Reading Mutations in a Nanobody Against Nucleotide Pyrophosphohydrolase

The target is nucleotide pyrophosphohydrolase: MALQEIQKEIFKNKLARGFNTTDVGKEIILMTEELGELARAYKNSDKRQASEINNREDITDAIGDLMIYCIGLCEMLGINSEEVLNKIIENNKNRKHSGQI

The starting nanobody, numbered sequentially along its chain: QVQLQESGGGLVQAGGSLRLSCTYSGQTSSIKWLGWFRQAPGKERETVATIYTGSSITQYADAVKGRFTISRDNAKDTVYLEMNSLKPEDTAVYYCASGSRFTGLFGKINWGQGTQVTVSS

Co-folded model of the target and the binder:
Amino acid sequence: MALQEIQKEIFKNKLARGFNTTDVGKEIILMTEELGELARAYKNSDKRQASEINNREDITDAIGDLMIYCIGLCEMLGINSEEVLNKIIENNKNRKHSGQI
Amino acid sequence: QVQLQESGGGLVQAGGSLRLSCTYSGQTSSIKWLGWFRQAPGKERETVATIYTGSSITQYADAVKGRFTISRDNAKDTVYLEMNSLKPEDTAVYYCASGSRFTGLFGKINWGQGTQVTVSS
């Protein structure tokens, strides 16, 4: 499944379940909280060493949720996530000769 | 893990008001959001309102916006649903719920036993 198709599926599910599809500010705040969750999950893996499987699932879940928020935000803003990433990758290939950002 | 107990349901006239309460206990530090869902006979359970425990961001179903208010009292480990301007179509079993994932779509959802709300015409 292409990233653009995943983007539409995420938004369709949010809409069907009555989650936020219109308030960009709320979504940014929720993304910030999810980033805090990822940081906590990583910090806990350093303290516990013996729970690597559980800690890795926590980290994977947090990364997945953060990606869902980013992709959903793209749809809310009318941004194609796949096109944005491809353009960034292509621009980075060309930076050596431009000398500009 | 997390236990949830609802109270405050009952029979009320259309146009009336009711406040539901839900106390939560157990591993409450894992809770990322609390919410109210409802299920009418023969229908699927639907989201009514949610509140995130960190940011206090709230979300409401369109059918209840402006009439229902979700709120939380951290000192009492209690979440409330204030229901005003009630309509017969609000008749349902109301469930308190909690989740450990911010997206609300994934992870385990803990459910209460439900409380009946009946709105007579």
């Amino acid at each position: 499944m292409a990233l653009q198709e995943i983007q539409k599926e995420i938004f369709k599910n949010k809409l069907a379940r009555g989650f936020n599809t219109t308030d960009v500010g709320k979504e940014i705040i929720l993304m910030t909280e999810e980033l805090g969750e990822l940081a906590r999950a990583y910090k806990n893996s350093d303290k516990r060493q013996a729970s690597e499987i559980n800690n890795r699932e926590d980290i994977t879940d947090a990364i997945g949720d953060l990606m869902i928020y980013c992709i959903g935000l793209c749809e809310m803003l009318g941004i194609n996530s796949e096109e944005v990433l491809n353009k960034i990758i292509e621009n980075n290939k060309n930076r050596k000769h431009s000398g500009q950002i | 893990q997390v236990q949830l107990q609802e109270s405050g349901g009952g029979l009320v006239q259309a146009g009336g008001s009711l406040r539901l309460s839900c106390t939560y206990s157990g591993q409450t530090s894992s809770i990322k959001w609390l919410g109210w869902f409802r299920q009418a006979p023969g229908k699927e359970r639907e989201t009514v309102a949610t509140i995130y425990t960190g940011s206090s961001i709230t979300q409401y179903a369109d059918a209840v916006k402006g009439r229902f208010t979700i709120s939380r009292d951290n000192a009492k480990d209690t979440v409330y649903l204030e229901m005003n301007s009630l309509k017969p179509e609000d008749t349902a079993v109301y469930y308190c719920a909690s989740g450990s994932r911010f997206t609300g779509l994934f992870g385990k959802i803990n459910w209460g036993q439900g409380t009946q709300v009946t709105v007579s015409s």

However plausible they look, all structures and binding effects here are computed predictions, not measurements.

Q: If a variant carrying G54R and I57S in CDR2 were made, would it lose its grip on the target?

A: Yes, its grip is predicted to loosen. In the starting design, binder G54 only grazes target E33, while binder I57 rests against target K26, I29 and L30. The variant cannot be placed reliably. Serine probably covers that greasy patch poorly, but the bulky arginine could also be responsible. The starting design remains the parent, the best design so far.

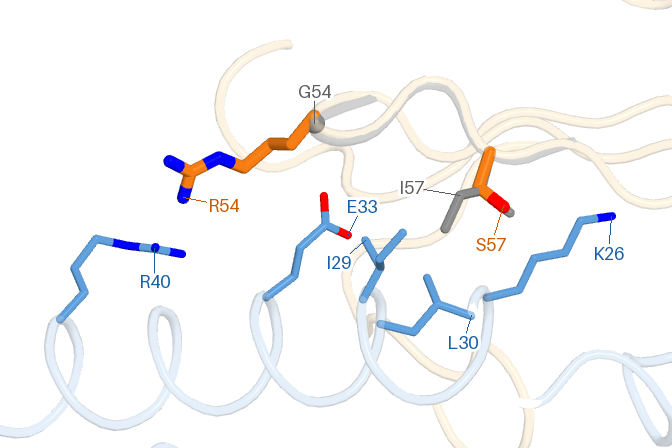
I57S and G54R, overlaid on the parent's pose near target K26, I29, L30, E33 and R40, with old side chains gray, new ones orange and target residues blue. Each close-up shows one of several predicted models, with close polar atoms joined by dashes; the text follows the consensus of the predictions, so the two can differ.

Q: How would you rate S55N as a change to binding?

A: Harmful, by prediction. Binder S55, in CDR2, hydrogen-bonds to target E33 through both backbone and side chain. With asparagine, no dependable pose emerges. An amide can donate hydrogen bonds too, but perhaps not with the geometry of serine's short hydroxyl. The parent stays.

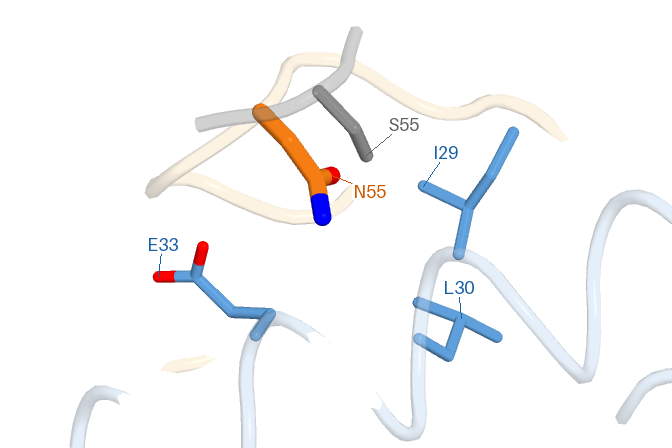
S55N beside target I29, L30 and E33.

Q: Would you keep the L105A variant or drop it?

A: Keep it; predicted binding improves greatly. Leucine at this CDR3 position leans on target R17, whereas alanine sits against target N13 and K14. Elsewhere, binder W33 and T50 now meet target F19, and binder Y52 hydrogen-bonds to target Y69, although binder R101 stops packing against target D61. The smaller side chain seems to let the whole binder settle more closely. This variant becomes the parent.

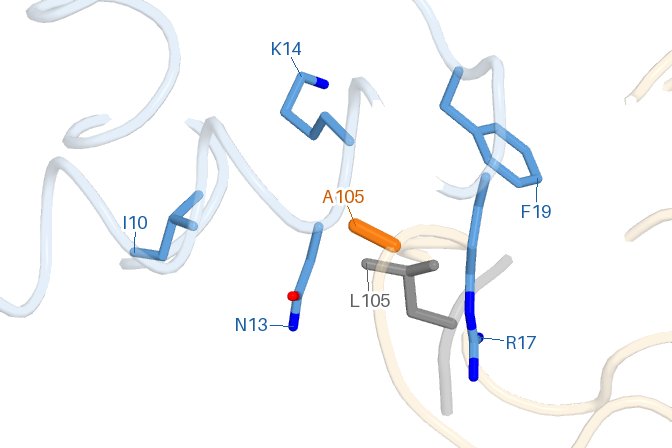
L105A among target I10, N13, K14, R17 and F19.

Q: What impact does F106G have on binding strength?

A: Predicted strength falls sharply. In the parent, this CDR3 phenylalanine nestles against target I10, N13 and I68, and its backbone hydrogen-bonds to target R17. The glycine variant has no trustworthy pose, probably because removing the ring empties a largely hydrophobic site. We keep the parent.

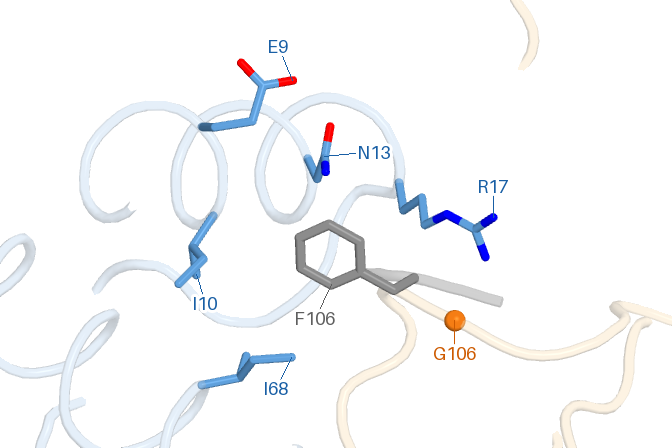
F106G with target E9, I10, N13, R17 and I68.

Q: Does F106R weaken or strengthen association with the target?

A: It weakens it greatly in the model. Arginine gives up phenylalanine's contacts, instead forming salt bridges with target D61 and D65 and a hydrogen bond to that D61's backbone. Binder A105 also loses touch with target N13. Apparently, pairing charges cannot repay the loss of the nonpolar packing. The parent stands.

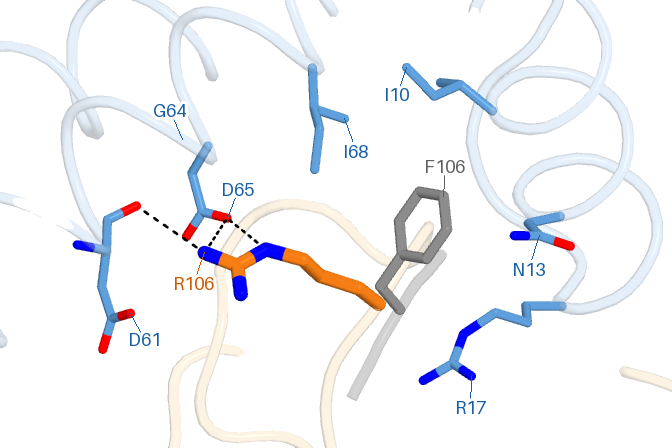
F106R with target I10, N13, R17, D61, G64, D65 and I68.

Q: Does the G104N variant gain or lose affinity compared with the parent?

A: It loses a great deal of predicted affinity. Asparagine preserves this CDR3 glycine's backbone hydrogen bond to target R17 and adds contact with target F19. However, binder R101 loses its salt bridge to target D61 and its packing on target D65. The loop may need glycine's compactness or its freedom to bend, so G104 stays.

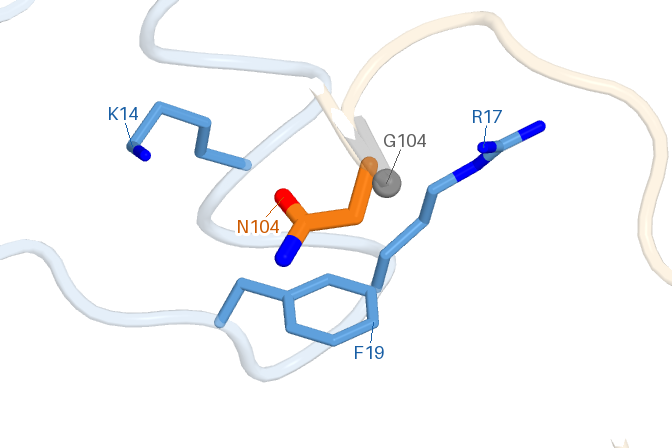
G104N near target K14, R17 and F19.

Q: Would an S55G variant lose its grip on the target?

A: Yes, its grip is expected to loosen. Serine's hydrogen bonds to target E33 give way to a glancing contact. Since both glycine and asparagine fall short here, a small hydroxyl seems especially suited to this carboxylate. The parent keeps its serine.

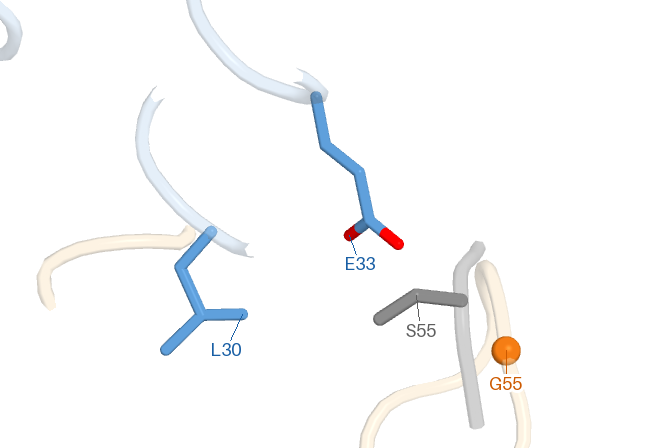
S55G beside target L30 and E33.

Q: How would you rate Q59K and I109H together?

A: Harmful to predicted binding. In CDR2, lysine keeps glutamine's contact with target N20 and adds target F19. In CDR3, histidine only brushes target R17, against which isoleucine packs. That lost packing may matter, as may a new positive charge near target K26, but the pair cannot be separated. Neither mutation goes forward.

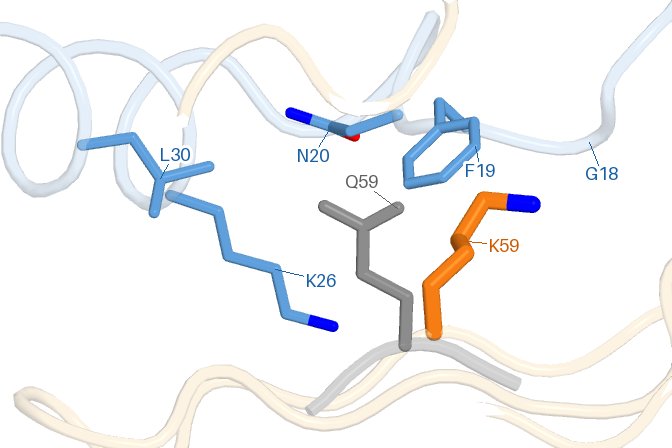
Q59K near target G18, F19, N20, K26 and L30.

Q: Would you keep or drop a variant with Y52Q and I109S?

A: Drop it; predicted binding suffers badly. The parent's Y52, in CDR2, lies against target L30 and hydrogen-bonds to target Y69, while its I109 supports target R17. The variant's placement is too uncertain to interpret. Both mutations replace nonpolar surface with smaller polar groups, so either could account for the loss.

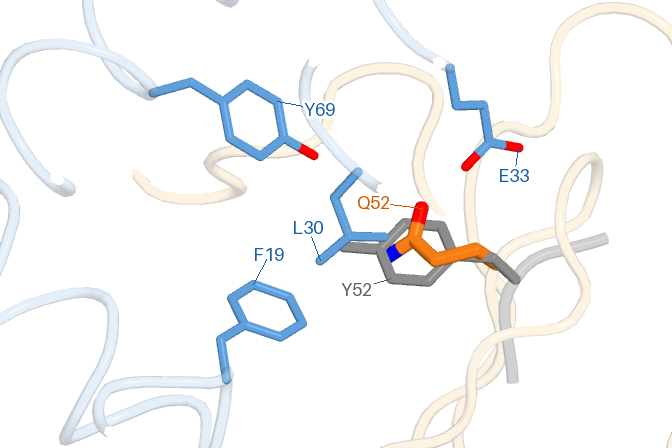
Y52Q with target F19, L30, E33 and Y69.

Q: What does F102Y do to binding strength?

A: Predicted strength is essentially unaffected. At this CDR3 position, both rings touch target E33, E34 and Y69 and keep a backbone hydrogen bond to that Y69. Tyrosine trades contact with target L30 for target E37, apparently an even exchange. The bonds from binder Y52 to target Y69 and from binder R101 to target D61 also vanish, suggesting that neither is essential. The parent is unchanged.

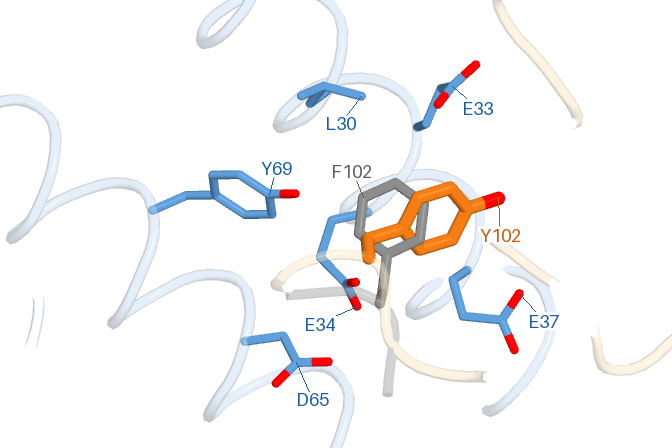
F102Y among target L30, E33, E34, E37, D65 and Y69.

Q: Does W33H weaken or strengthen the association?

A: It is predicted to weaken it severely. The parent's CDR1 tryptophan lies against target F19, and with histidine the model finds no convincing pose. The smaller, more polar ring probably offers that phenylalanine too little surface, though it could also disturb the nanobody's own packing. W33 stays.

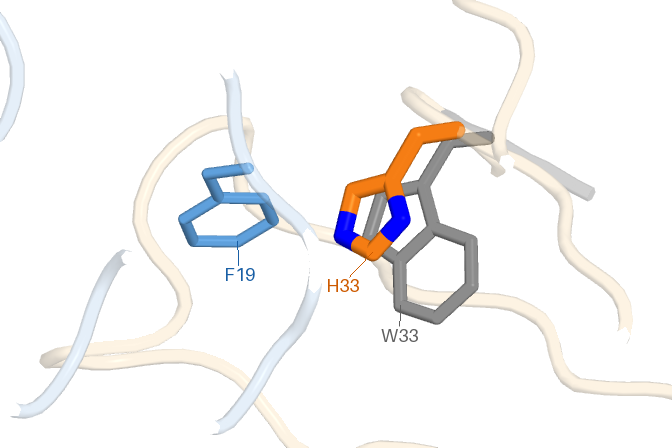
W33H beside target F19.

Q: Does a variant with K32E and G107S gain or lose affinity against the parent?

A: It loses heavily in computed affinity. Binder K32, in CDR1, forms a salt bridge with target E37, and the backbone of binder G107, in CDR3, hydrogen-bonds to target R17. The variant yields no reliable pose. Glutamate would be expected to repel target E37, and serine might crowd the loop, but their shares are unknown. We retain the parent.

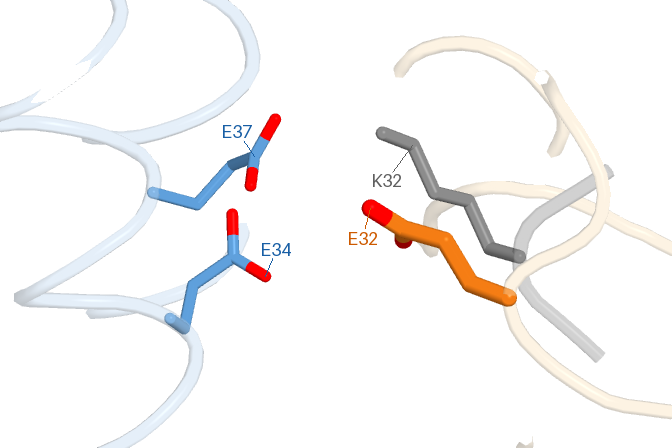
K32E near target E34 and E37.

Q: If I57T and G104A were combined, would the binder lose its grip?

A: Yes, its predicted grip loosens greatly. Threonine retains only target L30 from isoleucine's patch, letting go of target K26 and I29. Alanine, like asparagine before it, keeps the backbone bond to target R17 and touches target F19. The result fits a need for nonpolar cover at binder position 57, for glycine at 104, or both. The parent stands.

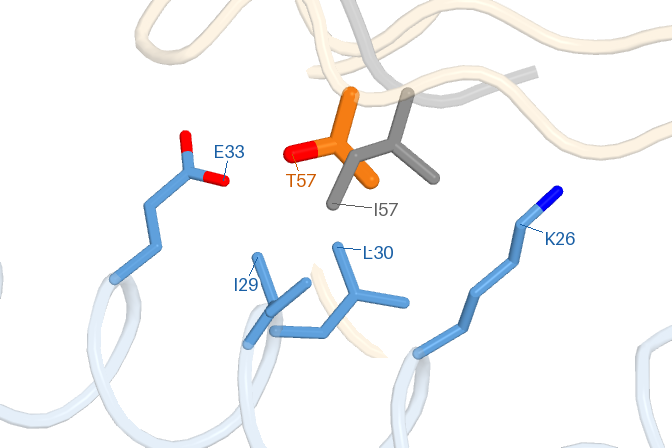
I57T with target K26, I29, L30 and E33.

Q: How would you rate Y52S as a modification?

A: Very harmful, the prediction says. Serine loses tyrosine's packing on target L30 and its hydrogen bond to target Y69, scarcely reaching target L30 and E33. The binder's framework T47 also slips off target G18. Because F102Y sheds the same hydrogen bond without penalty, the missing ring is the likelier cause. Y52 stays.

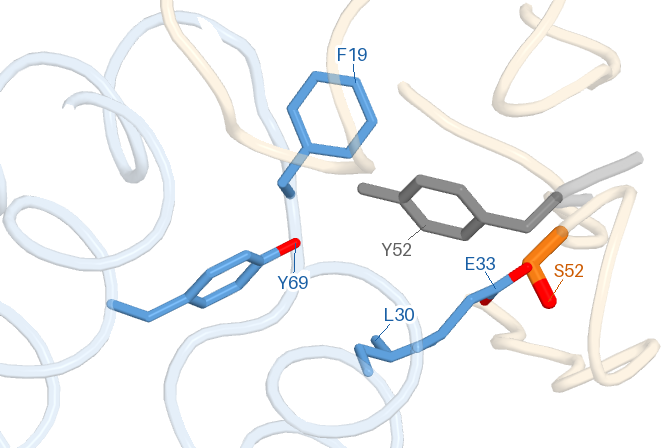
Y52S with target F19, L30, E33 and Y69.

Q: Would you keep the A105G variant or drop it?

A: Either way; predicted binding hardly shifts. Alanine's packing on target N13 and K14 fades to light contact with those residues and target R17 and F19. Meanwhile, binder Q59 and T103 gain hydrogen bonds to target K26 and D65, respectively. Being small seems to matter more here than the methyl group's contacts. With no clear gain, the parent keeps alanine.

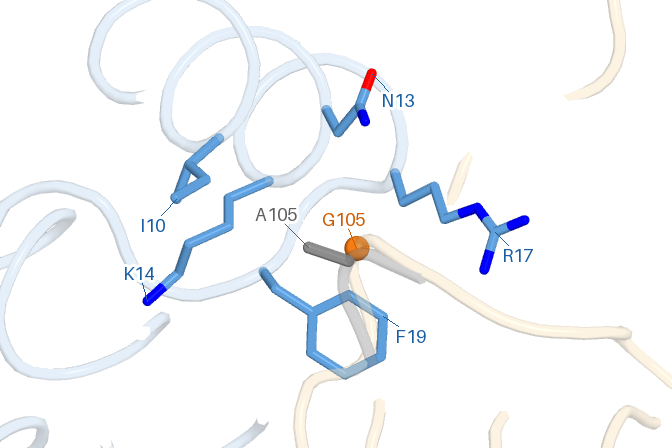
A105G among target I10, N13, K14, R17 and F19.

Q: What is the impact of I57V and F102R on binding strength?

A: Predicted strength increases. Valine preserves isoleucine's contacts with target K26, I29 and L30. Arginine, like phenylalanine, packs against target L30, E33 and Y69 and keeps the backbone bond to that Y69, but it adds salt bridges to target E33, E34 and E37. Matching this acidic cluster while preserving packing is a plausible explanation, though neither mutation is tested alone. Both enter the new parent.

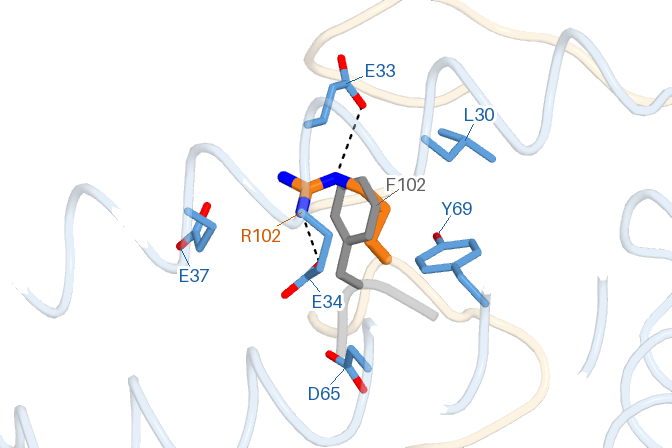
F102R among target L30, E33, E34, E37, D65 and Y69.

Q: Do Y52F and A105L together weaken or strengthen the association?

A: They weaken it greatly in the model. Phenylalanine touches target F19 and L30 just as the parent's tyrosine does, and leucine touches target N13 and K14 just as alanine does, so these contacts explain little. Nearby, hydrogen bonds from binder T103 to target D65 and from the backbone of binder F106 to target R17 disappear. Leucine may be displacing CDR3, consistent with the earlier L105A result, but Y52F could contribute. The parent stays.

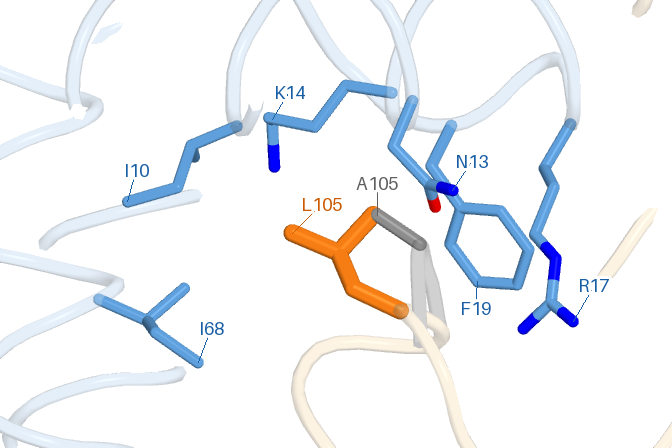
A105L with target I10, N13, K14, R17, F19 and I68.

The best design overall carries I57V, F102R and L105A. Its predicted binding is far better than the starting design's, with moderate confidence in the modelled interface.

Its sequence is: QVQLQESGGGLVQAGGSLRLSCTYSGQTSSIKWLGWFRQAPGKERETVATIYTGSSVTQYADAVKGRFTISRDNAKDTVYLEMNSLKPEDTAVYYCASGSRRTGAFGKINWGQGTQVTVSS

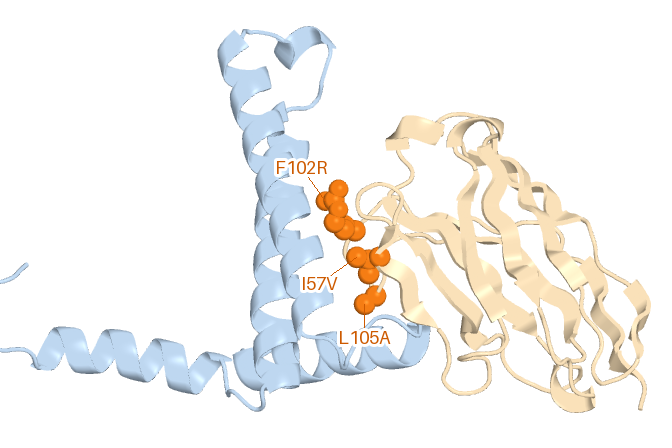
The final complex, with the target pale blue, the binder pale orange and side chains that differ from the start as orange spheres.

What, then, does this target want? The predictions favor large aromatic side chains on the binder: W33 against target F19, Y52 against target F19 and L30, and F106 against target I10, N13 and I68. They favor S55 for bonding to target E33, and a compact CDR3, with glycine at 104 and alanine or glycine at 105, whose backbone can engage target R17.

On the evidence of paired mutations only, they also favor isoleucine or valine at binder position 57 over target I29 and L30, I109 and G107 beside target R17, and positive K32 and R102 facing the target's E33, E34 and E37 cluster. They argue against shrinking the aromatic anchors, adding bulk at binder positions 104 or 105, probably against an acid opposite target E37, and against trading hydrophobic packing for salt bridges.